# Edits to a helical minibinder against protein ninG

The starting design was a 64-residue minibinder that rested its first two helices against protein ninG.

Target sequence: MIEAKAIQKYKTKTRGKLVEQAQKLVNSYVRQRDAINERGDFICISCGKYKPNHQCNAGHYFSRGGYPSVRFDLDNIHSQCIQCNLHQHGNLIPYRENLIKKIGEKRFEQLEQLSKMSIKHDRIMLIELIERMKQQLKKIEK

Starting binder sequence: MSEKEYKQLNEIFEKIMKLTGNAYLTEEALKFIVKNGVPPEKALEALRIVKSFEELLEEFRKLA

This is the structural model for those sequences.
């Protein structure tokens, strides 16, 4: 549910800018969700190794460009080291194995079905997502 | 002592990973000990005596 006041807050932003803001907030939430400690140490979803924060990216399993329907799905995005994300082009085979272990086979199958859907991210959907992610980030920081 | 903590957490990670074979279970256990202030030395001691992940969680809950 979105209030008219929230819509007014974003009235000067283009849809493209809202997409960027939503992705930044989702990525930030994922990095904090997956952080082991306040330093931001994490376990890479692909290689499964313990890594320091400066090596952390929010990595998509179903790419954000290829699968817009799950671009903001929190089951599709996990902390991933730079080596796996950038230099190994996502390192998707072990990503898939660990993702299934992490979220379970039923949630993975649901994510896979959602990835095949065609959706358009309109302004209201994006503003609702941005507001929700801001609220969730406040909770996780407490 | 942030480098010492990193080395200890990495050692704990490796031992839990060896016990479980499961990165997700290992992540949850590591998060538990950090969030509940379990000293890394006590977590390592618990890892020496447990035979299963279920026993490990019981020991970590006692230390929390």
């Amino acid at each position: 549910m979105i209030e008219a006041k929230a819509i007014q807050k974003y009235k000067t932003k283009t849809r493209g800018k809202l997409v960027e803001q939503a992705q930044k907030l989702v990525n930030s939430y994922v990095r904090q969700r997956d952080a082991i400690n306040e330093r931001g140490d994490f376990i890479c979803i692909s290689c499964g190794k313990y890594k320091p924060n400066h090596q952390c990216n929010a990595g998509h399993y179903f790419s954000r460009g290829g699968y817009p329907s799950v671009r903001f799905d929190l089951d599709n995005i996990h902390s991933q080291c730079i080596q796996c994300n950038l230099h190994q082009h996502g390192n998707l085979i072990p990503y898939r194995e660990n993702l299934i272990k992490k979220i379970g086979e039923k949630r993975f199958e649901q994510l896979e079905q959602l990835s095949k859907m065609s959706i358009k991210h309109d302004r209201i959907m994006l503003i609702e997502l941005i507001e929700r992610m801001k609220q969730q980030l406040k909770k996780i920081e407490k | 002592m942030s480098e010492k903590e990193y080395k200890q957490l990495n050692e704990i990670f490796e031992k839990i990973m060896k016990l479980t074979g499961n990165a997700y279970l290992t992540e949850e256990a590591l998060k538990f000990i950090v969030k509940n202030g379990v000293p890394p030395e006590k977590a390592l001691e618990a890892l020496r005596i447990v035979k299963s992940f279920e026993e490990l969680l019981e020991e970590f809950r006692k230390l929390a």

On helix 1 of the binder, Tyr6, Leu9, Asn10 and Phe13 gathered around Tyr50, on a strand of the target. On helix 2, Leu30, Lys31 and Val34 covered the target's loop residue Ile36, while Tyr24 and Glu27 met its helical Lys102. Target Ile43 lay between the two binder helices, touched by both.

All the structures here, and every gain or loss in binding, were computed rather than measured. Each variant was compared with the reference, the best design up to that point, which was initially the starting design.

## Tyr24Leu

Tyr24Leu was predicted to bind more weakly. The tyrosine had lain against target Lys102, and with leucine the binder had no reliable placement. In this starting context, a flat ring may have suited the lysine's long aliphatic stem better than a branched side chain.

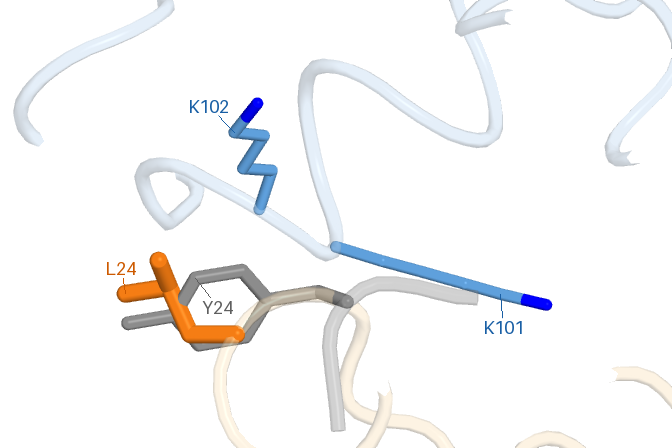
Tyr24Leu, with the old side chain in gray, the new one in orange, and target Lys101 and Lys102 in blue. In every panel, a dashed line is a polar contact in that particular model; the text follows the consensus of the predictions, so the two can differ.

## Ala23Leu

Predicted affinity decreased with Ala23Leu. The alanine, on helix 2, only grazed target Ile43, and the variant gave no trustworthy complex. Leucine may have reached too far for the space available.

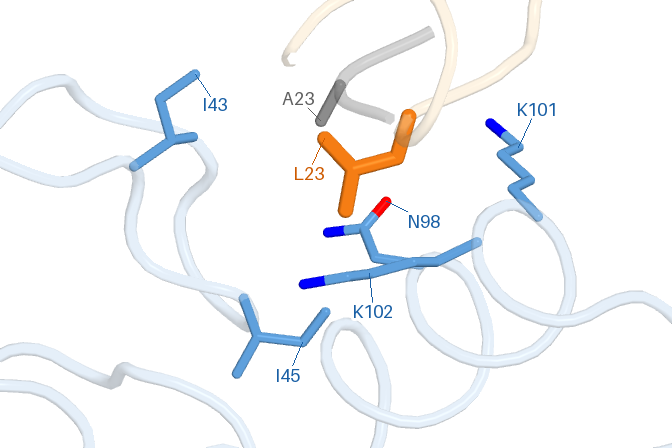
Ala23Leu among target Ile43, Ile45, Asn98, Lys101 and Lys102.

## Tyr6Val + Glu27Arg

Together, Tyr6Val + Glu27Arg lowered predicted affinity. Binder Tyr6 had touched target Asp41, Tyr50 and Pro52 and hydrogen-bonded to the Tyr50 backbone, while binder Glu27 had formed a salt bridge with target Lys102. The variant could not be placed with confidence, and the lost ring, the reversed charge or both could have been responsible.

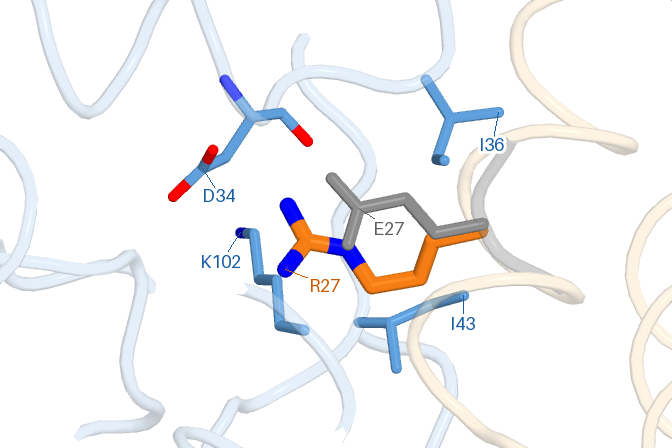
Glu27Arg laid onto the earlier design's pose, with target Asp34, Ile36, Ile43 and Lys102.

## Tyr6Glu

Tyr6Glu was predicted to bind more weakly, and its position on the target was uncertain. Glutamate removed the aromatic surface that had met target Tyr50 and Pro52, and may also have been repelled by target Asp41.

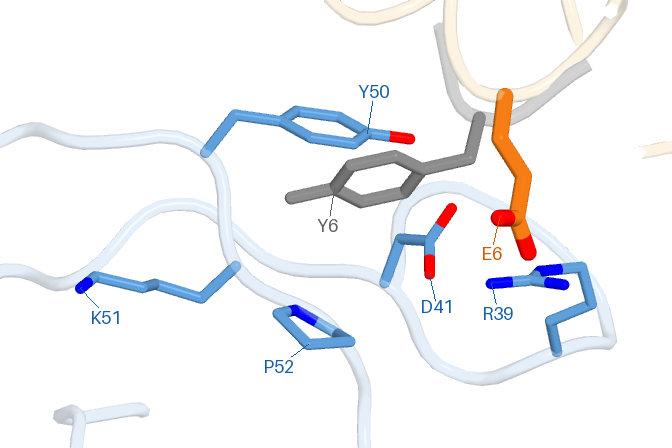
Tyr6Glu overlaid on the earlier pose, near target Asp41, Tyr50 and Pro52.

## Tyr24Gly

With Tyr24Gly, predicted affinity fell. Glycine left no side chain to lean on target Lys102, and no dependable binding mode emerged. The starting interface may have been too marginal to spare that contact or to absorb extra flexibility in helix 2.

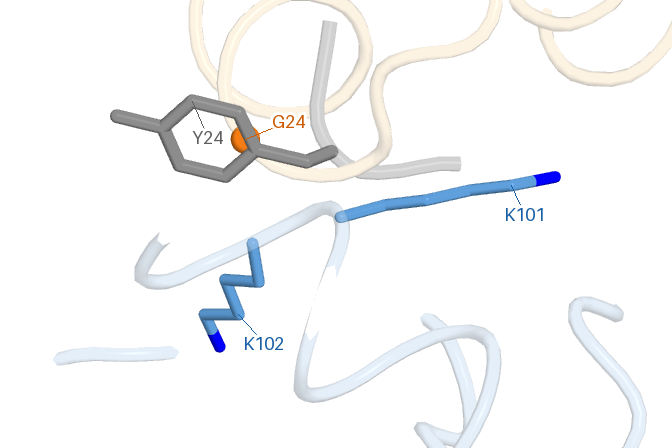
Tyr24Gly beside target Lys101 and Lys102.

## Tyr24Glu

Tyr24Glu also decreased predicted affinity. A carboxylate could in principle pair with target Lys102, but there was no convincing complex to support that. Opposite charge alone apparently did not replace what the ring offered this reference.

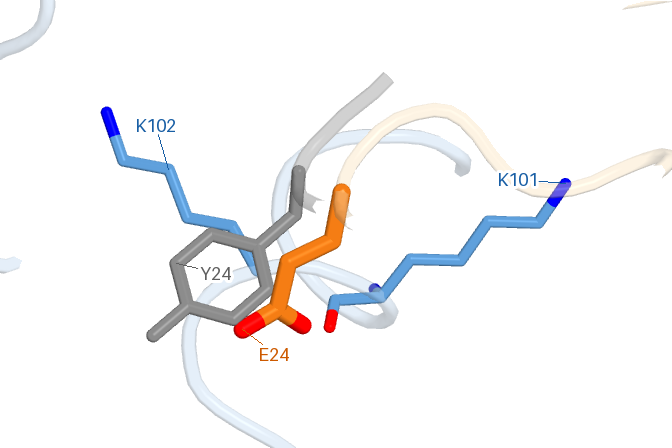
Tyr24Glu beside target Lys101 and Lys102.

## Tyr6Arg

The Tyr6Arg variant was predicted to bind more weakly, with no well-defined docking. Arginine might have complemented target Asp41, but its flexible chain was probably a poor substitute for the ring against target Tyr50 and Pro52.

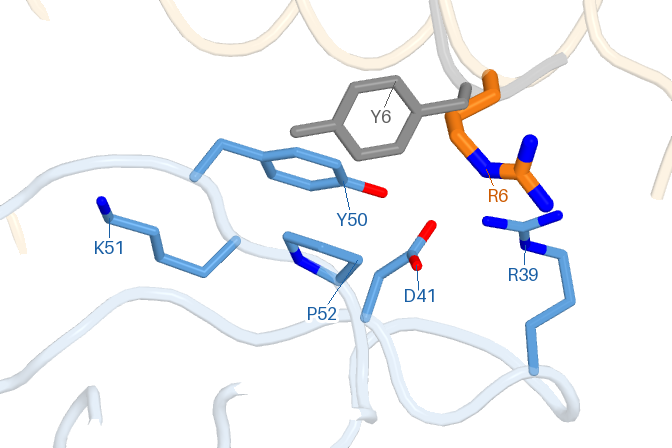
Tyr6Arg superposed on the earlier pose, with target Arg39, Asp41, Tyr50 and Pro52.

## Tyr6Asn

Predicted affinity dropped with Tyr6Asn, and the binder's placement was again doubtful. Asparagine can form hydrogen bonds, but it is much shorter than tyrosine and perhaps could not reach the backbone of target Tyr50.

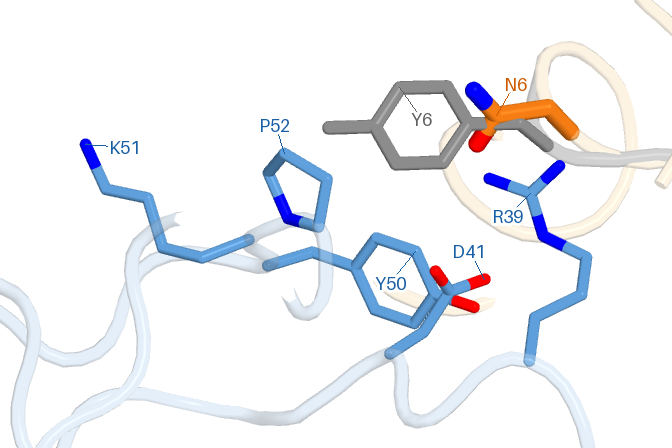
Tyr6Asn laid onto the earlier pose, near target Asp41, Tyr50 and Pro52.

## Glu5Lys

Glu5Lys weakened predicted binding. This helix 1 glutamate had no persistent contact with the target, and the lysine variant yielded no reliable complex, so the contacts did not explain the loss.

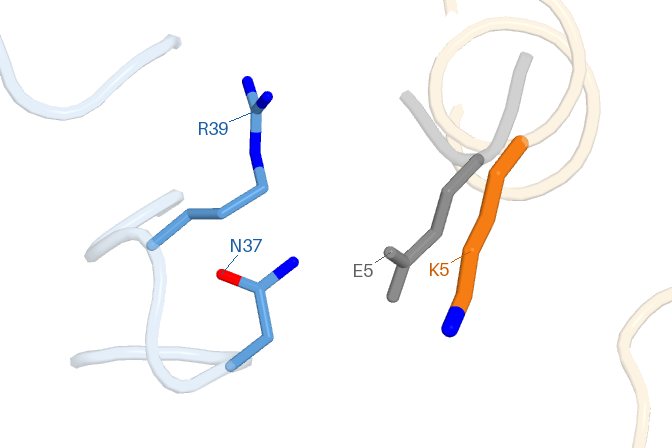
Glu5Lys overlaid on the earlier pose, with target Asn37 and Arg39.

## Glu27Lys

Glu27Lys was predicted to bind more weakly. The glutamate had rested on target Ile43, between the like charge of Asp34 and the opposite charge of Lys102. The variant's geometry was unresolved, but the result suggested that pairing with Lys102 mattered more than relieving repulsion from Asp34.

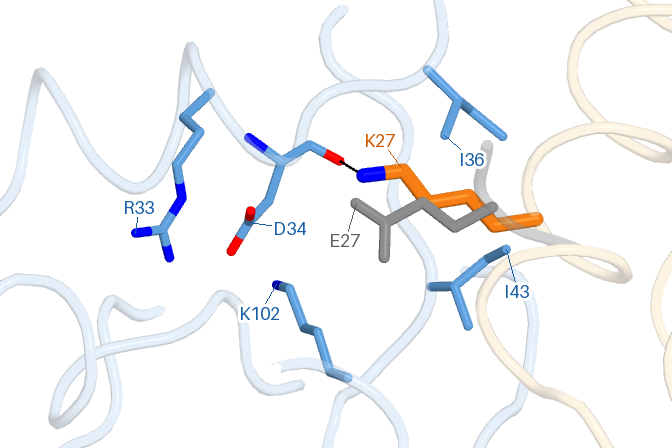
Glu27Lys among target Asp34, Ile36, Ile43 and Lys102.

## Lys31His

Lys31His reduced predicted affinity, so the starting design remained the reference. The lysine had stretched along target Asp34 and Ile36 and hydrogen-bonded to the backbone of Arg33. Histidine, which gave no secure placement, was probably too short and rigid to do the same.

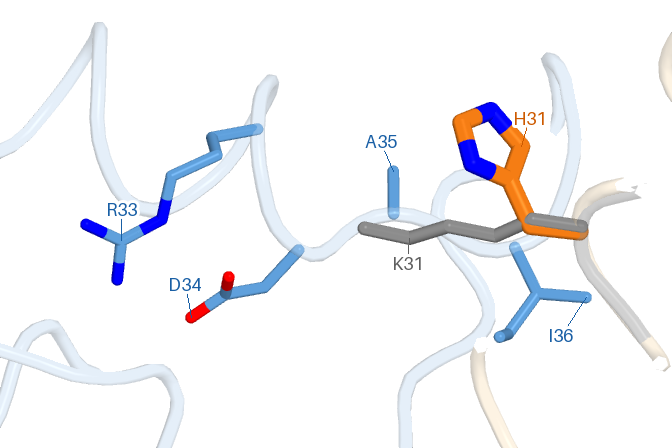
Lys31His superposed on the earlier pose, with target Arg33, Asp34, Ala35 and Ile36.

## Asn10Pro

Asn10Pro was predicted to bind far more tightly and became the reference. Like the asparagine, the proline sat against target Tyr50, but the surrounding contacts shifted. Binder Glu3 gained a salt bridge with target Arg39, binder Tyr6 left target Tyr50 and Pro52 for Asn37, and binder Glu27 lost its bridge to target Lys102.

Proline usually disrupts a helix, yet its nonpolar ring stacks well on aromatic faces. The gain may have come from that pairing, from a reshaping of helix 1, or from both.

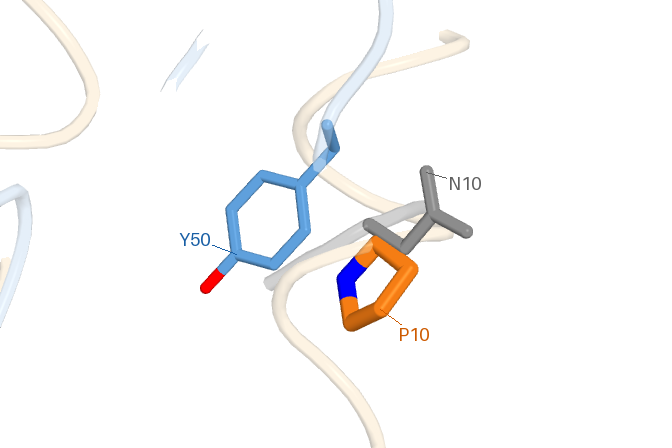
Asn10Pro beside target Tyr50.

## Leu9Arg + Leu30Ile

Predicted affinity decreased sharply with Leu9Arg + Leu30Ile. Both leucines had contacted target Tyr50, with Leu30 also meeting target Ile36, and the variant had no credible bound arrangement. A charge in this nonpolar cluster could have been costly, as could the altered branching at position 30, but the effects were not separated.

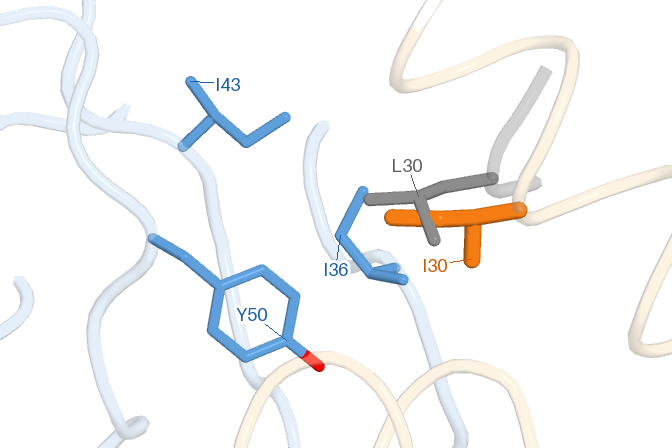
Leu30Ile laid onto the earlier pose, with target Ile36, Ile43 and Tyr50.

## Ala23Val

Ala23Val increased predicted affinity and was carried forward with Asn10Pro. Where alanine had brushed target Ile43, valine settled against target Gly48 and Asn98. Further along helix 2, Glu27 recovered its salt bridge with target Lys102, and Lys31 and Val34 gained contact with target Asp34 and Ile36, respectively.

Valine plausibly added nonpolar bulk close to the backbone without leucine's reach, although leucine had been tried on a different reference.

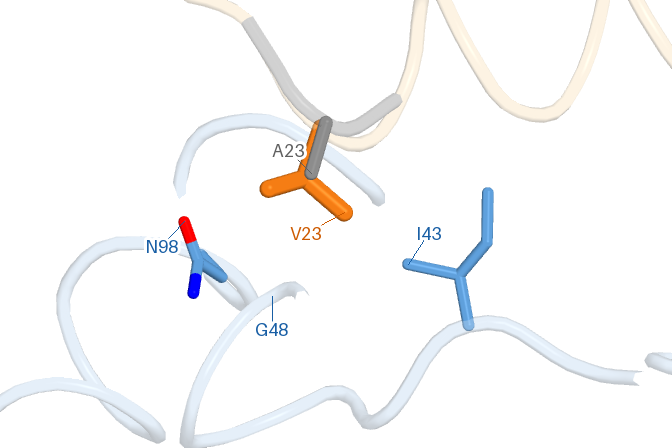
Ala23Val with target Ile43, Gly48 and Asn98.

## Tyr6Trp

Tyr6Trp was predicted to bind much more weakly. Tryptophan touched target Asn37 and Arg39, just as tyrosine had in the reference. Elsewhere, binder Gly21 and Asn22 engaged target Lys101, while binder Glu27 came away from target Ile43. These changes did not readily explain so large a loss, though the site may have depended on tyrosine's size or hydroxyl.

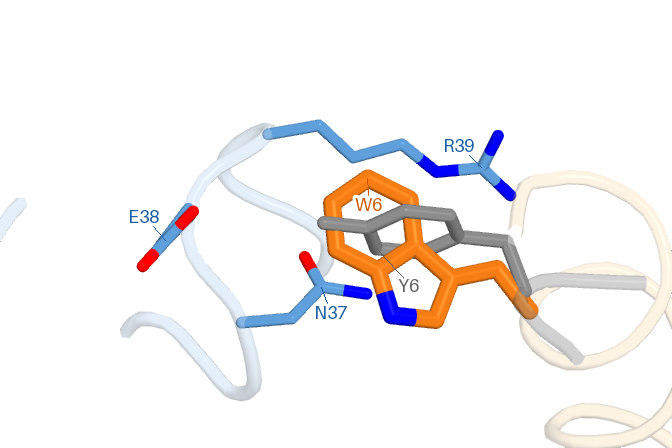
Tyr6Trp beside target Asn37, Glu38 and Arg39.

## Tyr24Gly with Pro10 and Val23 in place

On this reference, Tyr24Gly was predicted to bind more tightly, and it was kept. Contact between position 24 and target Lys102 dwindled, but binder Gly21 gained a backbone hydrogen bond to target Lys101, and binder Val23 and Thr26 closed onto target Ile43. Binder Glu27 and Lys31 lost contact with target Ile43 and Asp34, respectively.

Removing the ring may have let the start of helix 2 sit closer to the target. The same edit had lowered predicted affinity in the starting design, so its benefit apparently depended on Pro10, Val23 or both.

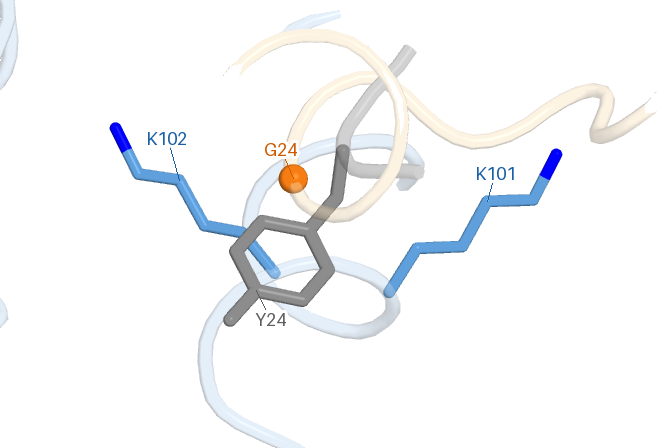
Tyr24Gly with target Lys101 and Lys102.

## Glu27Tyr

Glu27Tyr caused a large decrease in predicted affinity and left the binding mode uncertain. A neutral ring would avoid repulsion from target Asp34 but could not keep the salt bridge to target Lys102. As with lysine here, losing the carboxylate was a likely cause, perhaps compounded by bulk.

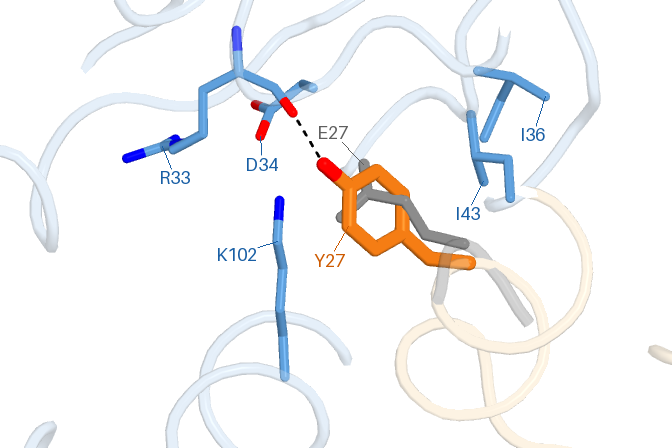
Glu27Tyr among target Asp34, Ile36, Ile43 and Lys102.

## Phe13Gly + Leu57Met

Predicted affinity increased with Phe13Gly + Leu57Met, and both edits were retained. The phenylalanine had lain against target Ile43, Lys49 and Tyr50, whereas glycine made no lasting contact. Neither leucine nor methionine at position 57, on helix 4, steadily touched the target.

Binder Asn22 gained a hydrogen bond to the backbone of target Lys101, Val23 reached target Ile45, and Glu27 returned to target Ile43, while Val34 left target Ile36. Removing a bulky ring may have allowed helix 2 to resettle, but neither edit was tried alone, so the credit belonged to the pair.

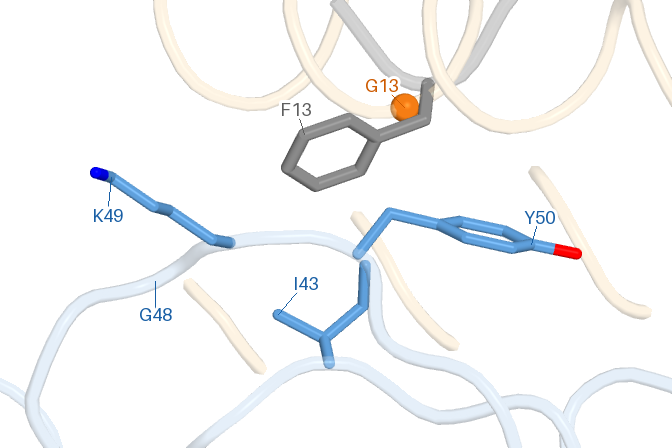
Phe13Gly with target Ile43, Gly48, Lys49 and Tyr50.

## Asn10Pro + Phe13Gly + Ala23Val + Tyr24Gly + Leu57Met

The best design overall combined these five edits. It was predicted to bind far more tightly than the starting design, and its interface was modelled with confidence.

Final binder sequence: MSEKEYKQLPEIGEKIMKLTGNVGLTEEALKFIVKNGVPPEKALEALRIVKSFEELMEEFRKLA

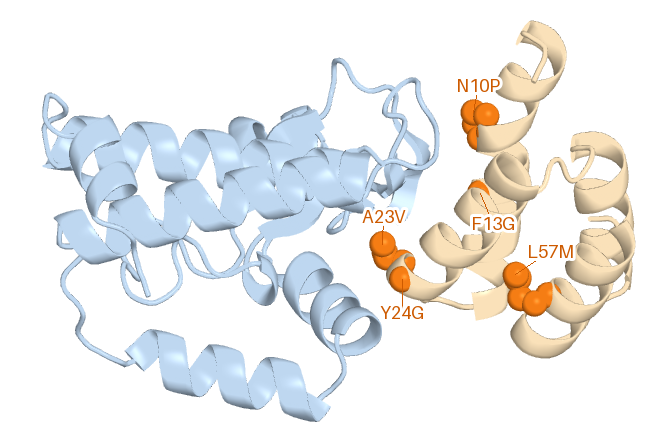
The whole final complex, with the target in pale blue, the binder in pale orange, and side chains that differ from the start as orange spheres.

## What ninG wanted from a binder

The predictions favored nonpolar cover over target Ile36, Ile43, Ile45 and Tyr50. Binder Leu9 and Pro10 met Tyr50, a compact Val23 met Ile43 and Ile45, Thr26 joined it on Ile43, and Leu30 spanned Ile36, Ile43 and Tyr50.

Around that patch, they favored tyrosine at binder position 6 against target Asn37 and Arg39, glutamate at 27 paired with target Lys102, and a long lysine at 31 reaching the backbone of target Arg33. Binder Glu3 also paired with target Arg39, and the Gly21 and Asn22 loop hydrogen-bonded to target Lys101, though these positions were never varied. Glycine was favored at 24 only once Pro10 and Val23 were present, and at 13 it was tested only alongside Met57.

The predictions argued against replacing Tyr6, even with another aromatic, and against a positive or aromatic residue at 27. They also disfavored Leu9Arg + Leu30Ile as a pair and, in the starting design, lysine at 5, leucine at 23, leucine or glutamate at 24, and histidine at 31. Overall, they seemed to reward a close fit of helix 2 and its preceding loop more than added side-chain bulk.